A lysine on one of the target's strands marks this site: the starting binder lays a tyrosine against it and hydrogen-bonds to it through nearby backbone. The target is ribosomal RNA small subunit methyltransferase E from the Parcubacteria group, and its partner is a 70-residue minibinder. All structures here are predicted, and the binding outcomes are computed from them, not measured.

Target: MVRVLRLKTGERIVLGDGAGYDAEGAITSFGKNEIEVVLEKKRKNECEPSRRVILYVAVLKRENFEYAAMKATEAGVAEIRPLVTARTVKTGLNLERLRKIVKEAAEQSGRGVIPGVSEPRPFAEAVQDAKKHSASLFFSTEARAKDISVEPCAADATVGVFIGPEGGWTREEEEEASRAGFVLSSLGSLTLRAETAALVSVYLAVHGKV

Starting binder: MSDDFPGEPRSADDLEAYFSSPAPGDLPPFRFRLADPTIRSVSPRGDTATLDVVLSDGRVRRFVLRRARR

Structure prediction before any mutation:
């Protein structure tokens, strides 16, 4: 069981709860089907971002979606929720592979929380789900530019971020987002690839001001 | 021969409670026993693992175990 870990009895370790806290300690023994640890000090994981961002991103071509997921993880995303939109061409994803990519990126970045990747969902269902968040940013190349006030919400605020497919959103989708109270937002005058927009938008949402 | 004072190691339920308590602080060391953990993943270097542990009420709790840095 733990033999594939290159950790030994007496070795200093950190145990994380997946919710932003770490406890430092040591492995005191290995049993056949158990691990004993001593934990000495609990602390907030300083590498975790303070704002919880949920990325709703349209399914893209495999390599581009994998890049978006990897980089959003590095940028501090809390969850990745793939969308099936009107202009989404590819609708299938290899979730097992995506979760592996995300997990590896989180570990390499020193994150104490591994982001989740959900099953793809229709756009309309995602909009209803996202109404529960403190705010949702809906990124469109045709949106009237509104400088996003990413003024810090409460430290535990949840913010949705919506990124469309390569072909963009339909007018009906933009209207649905507007009726849901989402903030129609722009990432500037240049056209970004969807996977680039995912990275940049998550970073801006996580950190507030750049 | 056991250096673990006093009493028995605490359970995974107690570990969840330990993490759920308020602010961190200077606390005495606590021993925990993780019974039958499922290793969900191990980093390529073998120094980080994601573990699933079953609580007494049947819920599964996920932890990340890694080597401490100096």
């Amino acid at each position: 069981m733990v033999r594939v870990l290159r950790l030994k009895t007496g070795e200093r370790i950190v145990l994380g709860d997946g919710a932003g806290y770490d406890a430092e300690g040591a492995i005191t023994s290995f049993g056949k089907n158990e691990i004993e640890v001593v934990l000495e000090k609990k602390r907030k994981n300083e590498c975790e971002p303070s704002r919880r961002v949920i990325l709703y991103v349209a399914v893209l071509k495999r390599e581009n979606f994998e890049y978006a997921a990897m980089k959003a993880t590095e940028a501090g995303v809390a969850e990745i929720r793939p969308l099936v939109t009107a202009r989404t061409v590819k609708t299938g994803l290899n979730l097992e592979r995506l979760r592996k990519i995300v997990k590896e990126a989180a570990e390499q970045s020193g994150r104490g929380v591994i982001p989740g990747v959900s099953e793809p969902r229709p756009f309309a269902e995602a909009v209803q789900d996202a109404k529960k968040h403190s705010a949702s940013l809906f990124f469109s190349t045709e949106a009237r530019a509104k400088d996003i006030s990413v003024e810090p919400c409460a430290a535990d605020a949840t913010v949705g971020v919506f990124i469309g497919p390569e072909g963009g959103w339909t007018r009906e989708e933009e209207e649905e987002a507007s009726r849901a109270g989402f903030v129609l937002s722009s990432l500037g005058s240049l056209t970004l690839r969807a996977e680039t927009a995912a990275l940049v938008s998550v970073y801006l949402a996580v950190h507030g001001k750049v | 021969m056991s250096d673990d004072f006093p009493g028995e190691p605490r359970s995974a339920d107690d570990l969840e409670a330990y993490f759920s308590s308020p602010a961190p602080g200077d606390l005495p060391p606590f021993r925990f026993r993780l019974a039958d953990p499922t290793i969900r993943s191990v980093s390529p270097r073998g120094d980080t693992a994601t573990l699933d542990v079953v609580l007494s009420d049947g819920r599964v709790r996920r932890f990340v175990l890694r080597r401490a840095r100096r």

Each variant mutates the template, meaning the best binder so far, and is compared with it.

## Variant 1

Q: How is binding affected by Asp47Leu/Arg67Tyr?

A: It isn't, really, in the prediction. Binder Arg67 forms a salt bridge with target Glu11. Tyrosine gives that up but still rests against the glutamate, and its hydrogen bond goes to the target backbone at Leu5 instead of Arg6. Binder position 47 contributes little contact either way. The salt bridge looks dispensable, and the template stays.

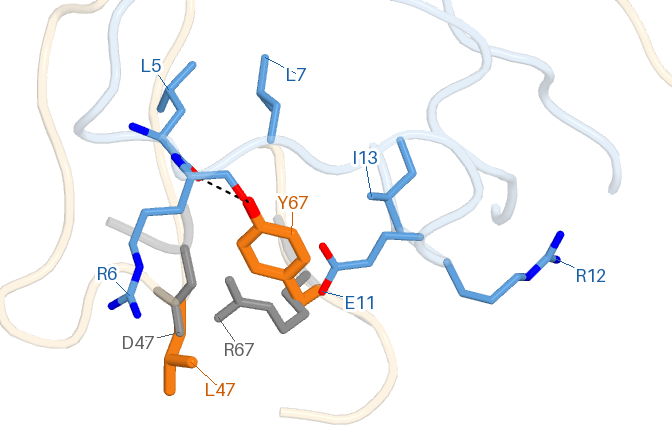
Arg67Tyr and Asp47Leu near target Leu5, Arg6 and Glu11, with old side chains gray, new ones orange and target residues blue. Each close-up shows one of several predicted models, with close polar atoms joined by dashes; the discussion ignores those that don't recur across predictions.

## Variant 2

Q: Verdict on Tyr18Trp/Pro24Val?

A: Beneficial, as modelled. In the binder's helix, tryptophan keeps tyrosine's contacts with target Ala23, Leu39 and Lys42, the site's signature lysine. In the following loop, valine trades proline's contact with target Arg43 for Tyr21 and Lys42. Snugger packing around the lysine may explain the gain. Both mutations join the template.

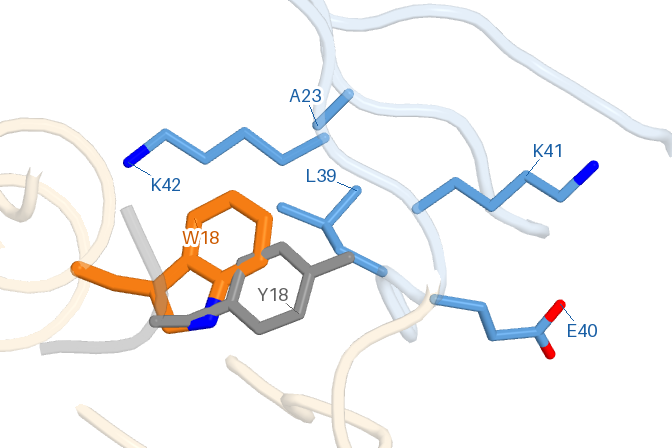
Tyr18Trp beside target Ala23, Leu39 and Lys42.

## Variant 3

Q: Is Phe19Val/Arg67Ile worth synthesizing for tighter binding?

A: No, it is predicted to bind worse. The binder's helical Phe19 spans target Leu15, Asp17, Tyr21 and Ala23, of which valine reaches only Asp17. Isoleucine drops the arginine's salt bridge and hydrogen bonds. Since variant 1 tolerates losing that bridge, the missing ring is the likelier cause.

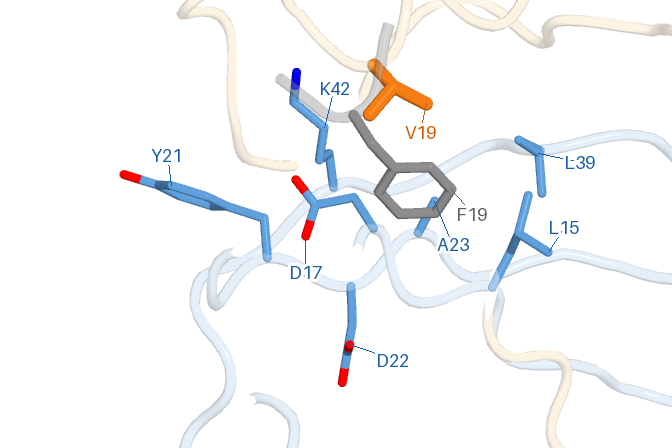
Phe19Val among target Leu15, Asp17, Tyr21 and Ala23.

## Variant 4

Q: Does Leu34Val/Ala49Leu raise, lower or preserve binding?

A: It lowers predicted binding. Valine keeps the strand's backbone bond to target Ile35. The small binder Ala49 fits against target Leu5, whereas leucine only grazes Leu7. Binder Phe32 also loses packing, so these size changes may unsettle the wider fit.

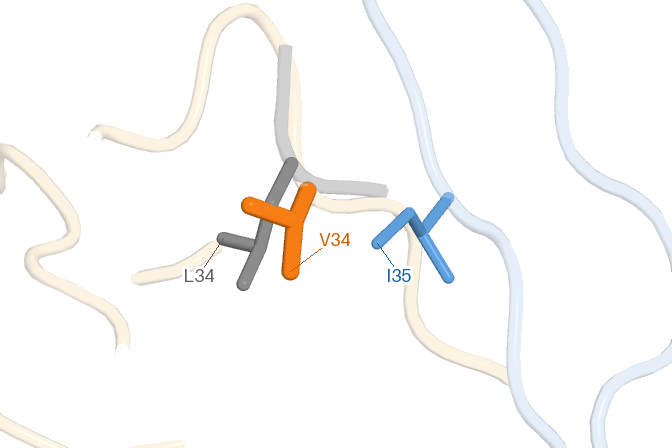
Leu34Val opposite target Ile35.

## Variant 5

Q: Does Pro9Leu/Asp47Lys hold the target more tightly?

A: Seemingly not; its modelled grip stays similar. Leucine touches target Glu36 as proline does, and lysine, like aspartate, merely brushes target Leu5. Neither loop mutation is kept.

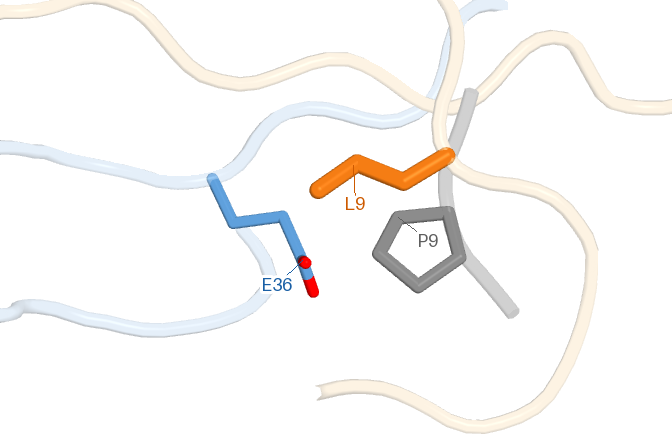
Pro9Leu next to target Glu36.

## Variant 6

Q: Is Gly25Lys/Asp26Glu deleterious to binding?

A: Yes, according to the prediction. Binder Gly25 bonds backbone to backbone with target Lys42, while binder Asp26 leans on target Lys41. Both contacts vanish. Glycine allows backbone angles that other residues resist, and this loop may need them.

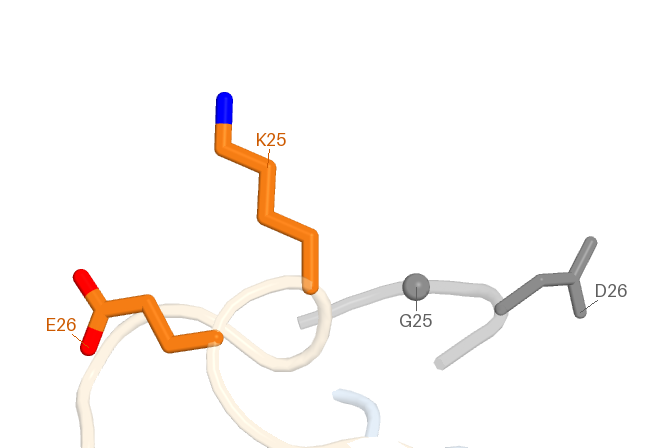
Gly25Lys and Asp26Glu, with the old binder laid onto the new pose and no target residue close enough to draw.

## Variant 7

Q: How is binding affected by Val24Pro/Thr48Gly?

A: Negatively, in the model. Restoring proline removes the loop's packing against target Tyr21 and Lys42, while glycine loses only a glancing touch on target Leu5. That suggests the valine matters, though glycine could also weaken its own strand.

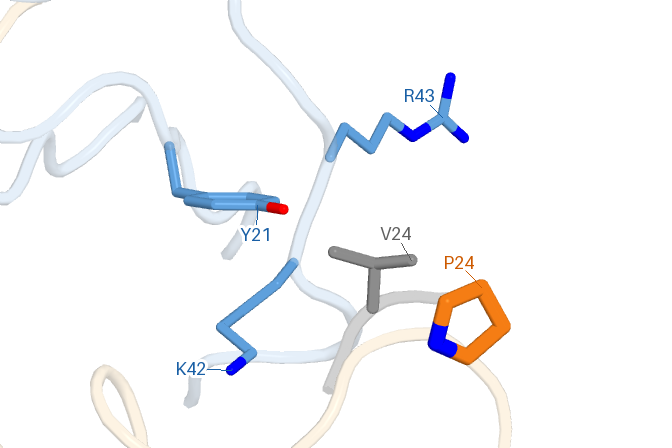
Val24Pro near target Tyr21, Lys42 and Arg43.

## Variant 8

Q: Verdict on Phe30Val/Ala68Leu?

A: Predicted to be beneficial. Binder Leu68 retains alanine's contacts with target Arg12 and Ile13 and extends to Val14 and Glu24. Binder position 30 keeps its backbone bond to target Leu39, which needs no ring. Leucine's extra coverage is a plausible cause, though it isn't tested alone. Both mutations carry forward.

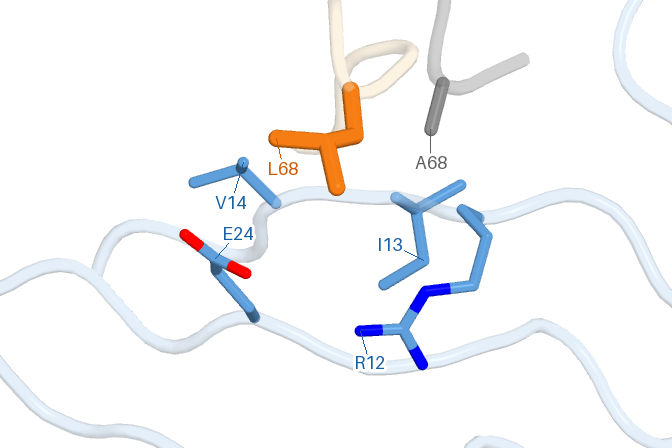
Ala68Leu against target Arg12, Ile13, Val14 and Glu24.

## Variant 9

Q: Is Val42Met/Leu65Arg worth making for tighter binding?

A: No, it is expected to bind far worse. Binder Leu65 sits on a greasy patch of target Leu7, Ile13 and Leu15. Arginine keeps only Ile13 and gains a salt bridge to target Glu11, probably poor compensation for placing a charge there. Methionine also loses valine's contact with target Val4.

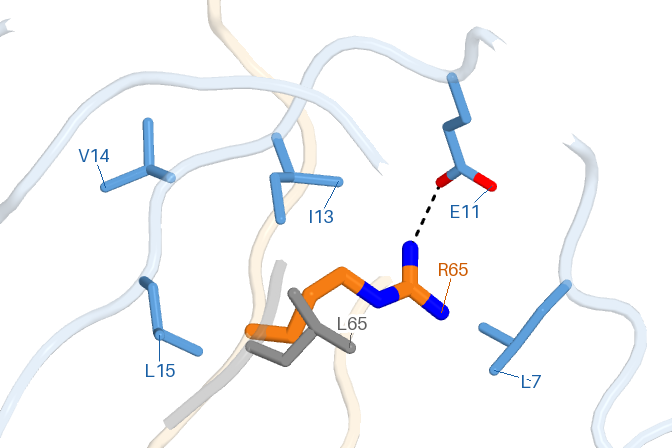
Leu65Arg near target Leu7, Glu11, Ile13 and Leu15, with the old binder laid onto the new pose.

## Variant 10

Q: Does Gly25Val/Val30Ala raise, lower or preserve binding?

A: It lowers computed binding. Alanine maintains the backbone bond to target Leu39, but replacing the glycine again breaks the one to target Lys42. Binder Val24 and Asp26 lose their packing too, strengthening the case that this loop depends on glycine.

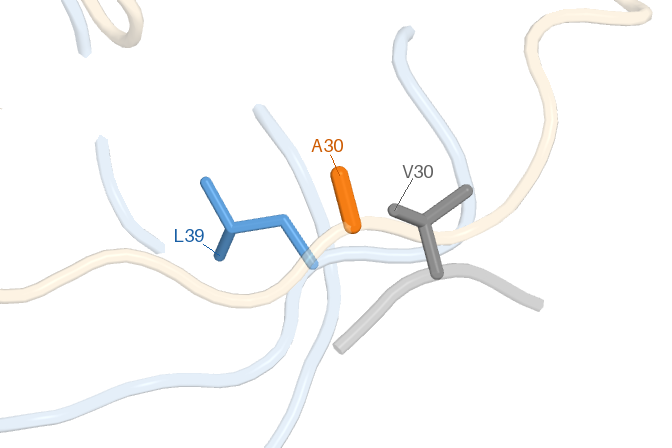
Val30Ala opposite target Leu39.

## Variant 11

Q: Does Phe19Val/Leu34Asp hold the target more tightly?

A: Seemingly not; its predicted grip loosens drastically. The variant cannot be placed reliably, so there are no new contacts to read. It removes the helix's broadly packed phenylalanine and puts a charge on the strand paired with target Ile35; either could contribute.

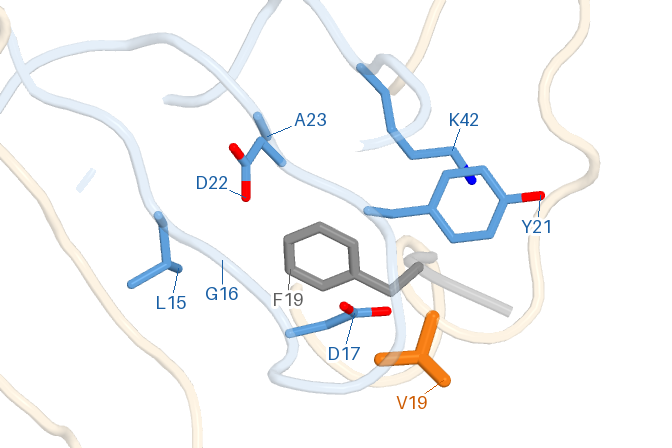
Phe19Val near target Leu15, Asp17 and Tyr21, with the variant laid onto the template's pose.

## Variant 12

Q: Is Val42Pro/Gly46Arg deleterious to binding?

A: No, it is computed to be neutral. Proline abandons target Val4 and Leu5, while arginine exchanges glycine's backbone bond to target Arg6 for packing against Gln108. Either these loop contacts matter little or the gains offset the losses. The template is unchanged.

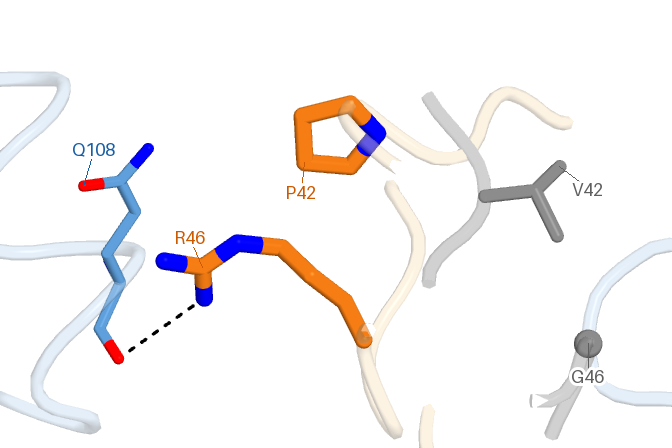
Gly46Arg and Val42Pro with target Gln108, the old binder laid onto the new pose.

## Variant 13

Q: How is binding affected by Phe19Tyr/Leu65Phe?

A: Negatively, by prediction. Tyrosine hydrogen-bonds to the backbone of target Leu15 but packs less widely. Binder Phe65 keeps leucine's partners and adds target Leu5, Ile27 and Ile35, so more contact is no guarantee of improvement. The added bulk may shift the fit, but the contacts don't settle which mutation is responsible.

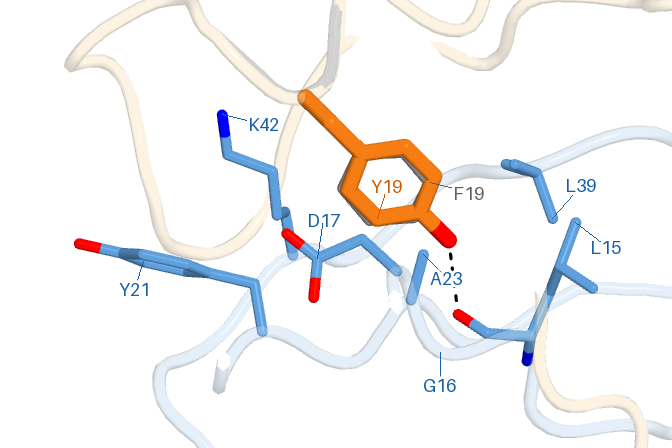
Phe19Tyr among target Leu15, Asp17, Tyr21 and Ala23, with the old binder laid onto the new pose.

## Variant 14

Q: Verdict on Phe19Arg/Gly46Val?

A: Severely detrimental, as modelled. Arginine forms a salt bridge with target Asp17 but surrenders the ring's packing against Leu15, Tyr21 and Ala23. Valine loses the backbone bond to target Arg6, a loss variant 12 tolerates, so suspicion falls mainly on the arginine.

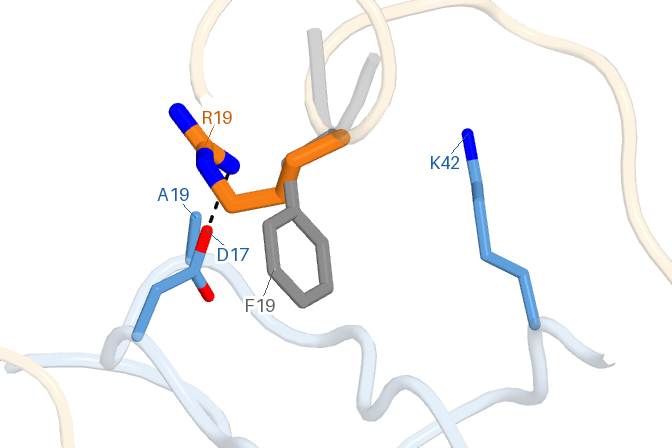
Phe19Arg near target Asp17, Ala19 and Lys42, with the old binder laid onto the new pose.

## Variant 15

Q: Is Leu34Met/Ser41Asp worth synthesizing for tighter binding?

A: Yes, likely so, as predicted binding improves. Methionine keeps the backbone bond to target Ile35 and adds packing against Ile35 and Val37, perhaps because its flexible, unbranched chain settles more easily there. Binder position 41 has no lasting target contact before or after, though an indirect effect is possible. Both mutations are kept.

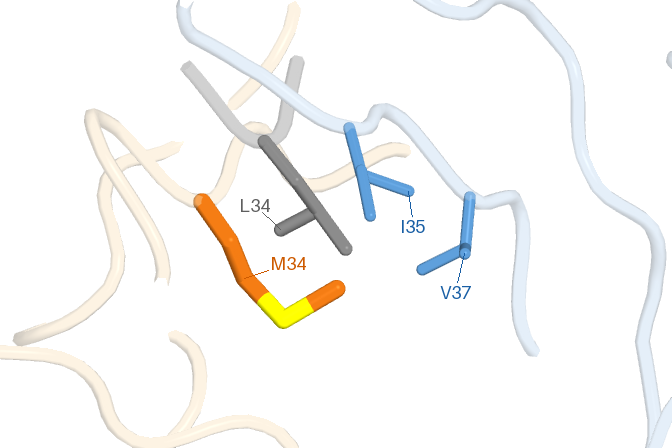
Leu34Met against target Ile35 and Val37.

## What this target wants

Variant 15 is the best design overall. It carries Tyr18Trp/Pro24Val/Phe30Val/Leu34Met/Ser41Asp/Ala68Leu and is predicted to bind far better than the start, with a confidently modelled interface.

Final binder: MSDDFPGEPRSADDLEAWFSSPAVGDLPPVRFRMADPTIRDVSPRGDTATLDVVLSDGRVRRFVLRRLRR

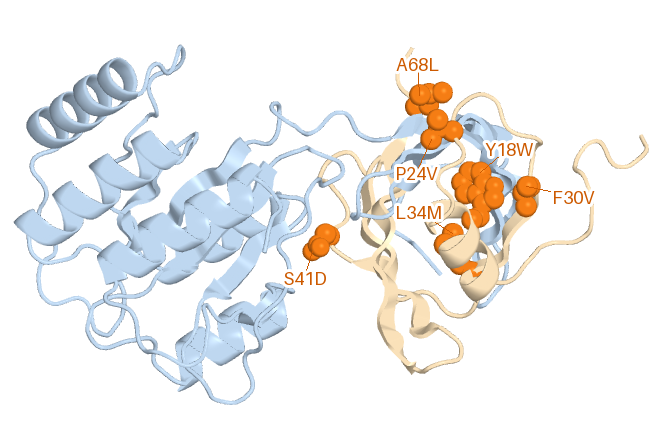
The final complex, with the target pale blue, the binder pale orange and side chains that differ from the start as orange spheres.

The predictions favor a binder that pairs its backbone with two target strands: binder positions 30 to 34 run along target Ile35 to Leu39, and binder positions 64 to 68 along target Arg12 to Gly16. Hydrophobic side chains build on that pairing, with flexible methionine at binder position 34 and leucine at 65 and 68, while valine suffices at 30.

Around target Lys42, they favor the binder's aromatic Trp18 and Phe19, followed by a loop with compact Val24 and Gly25. Every variant that replaces binder Phe19, Gly25 or Leu65 fares worse, although always alongside a second mutation. Binder positions 9 and 47 look more forgiving. Above all, the predictions argue against charge at binder positions 19, 34 and 65, even where it offers a new salt bridge.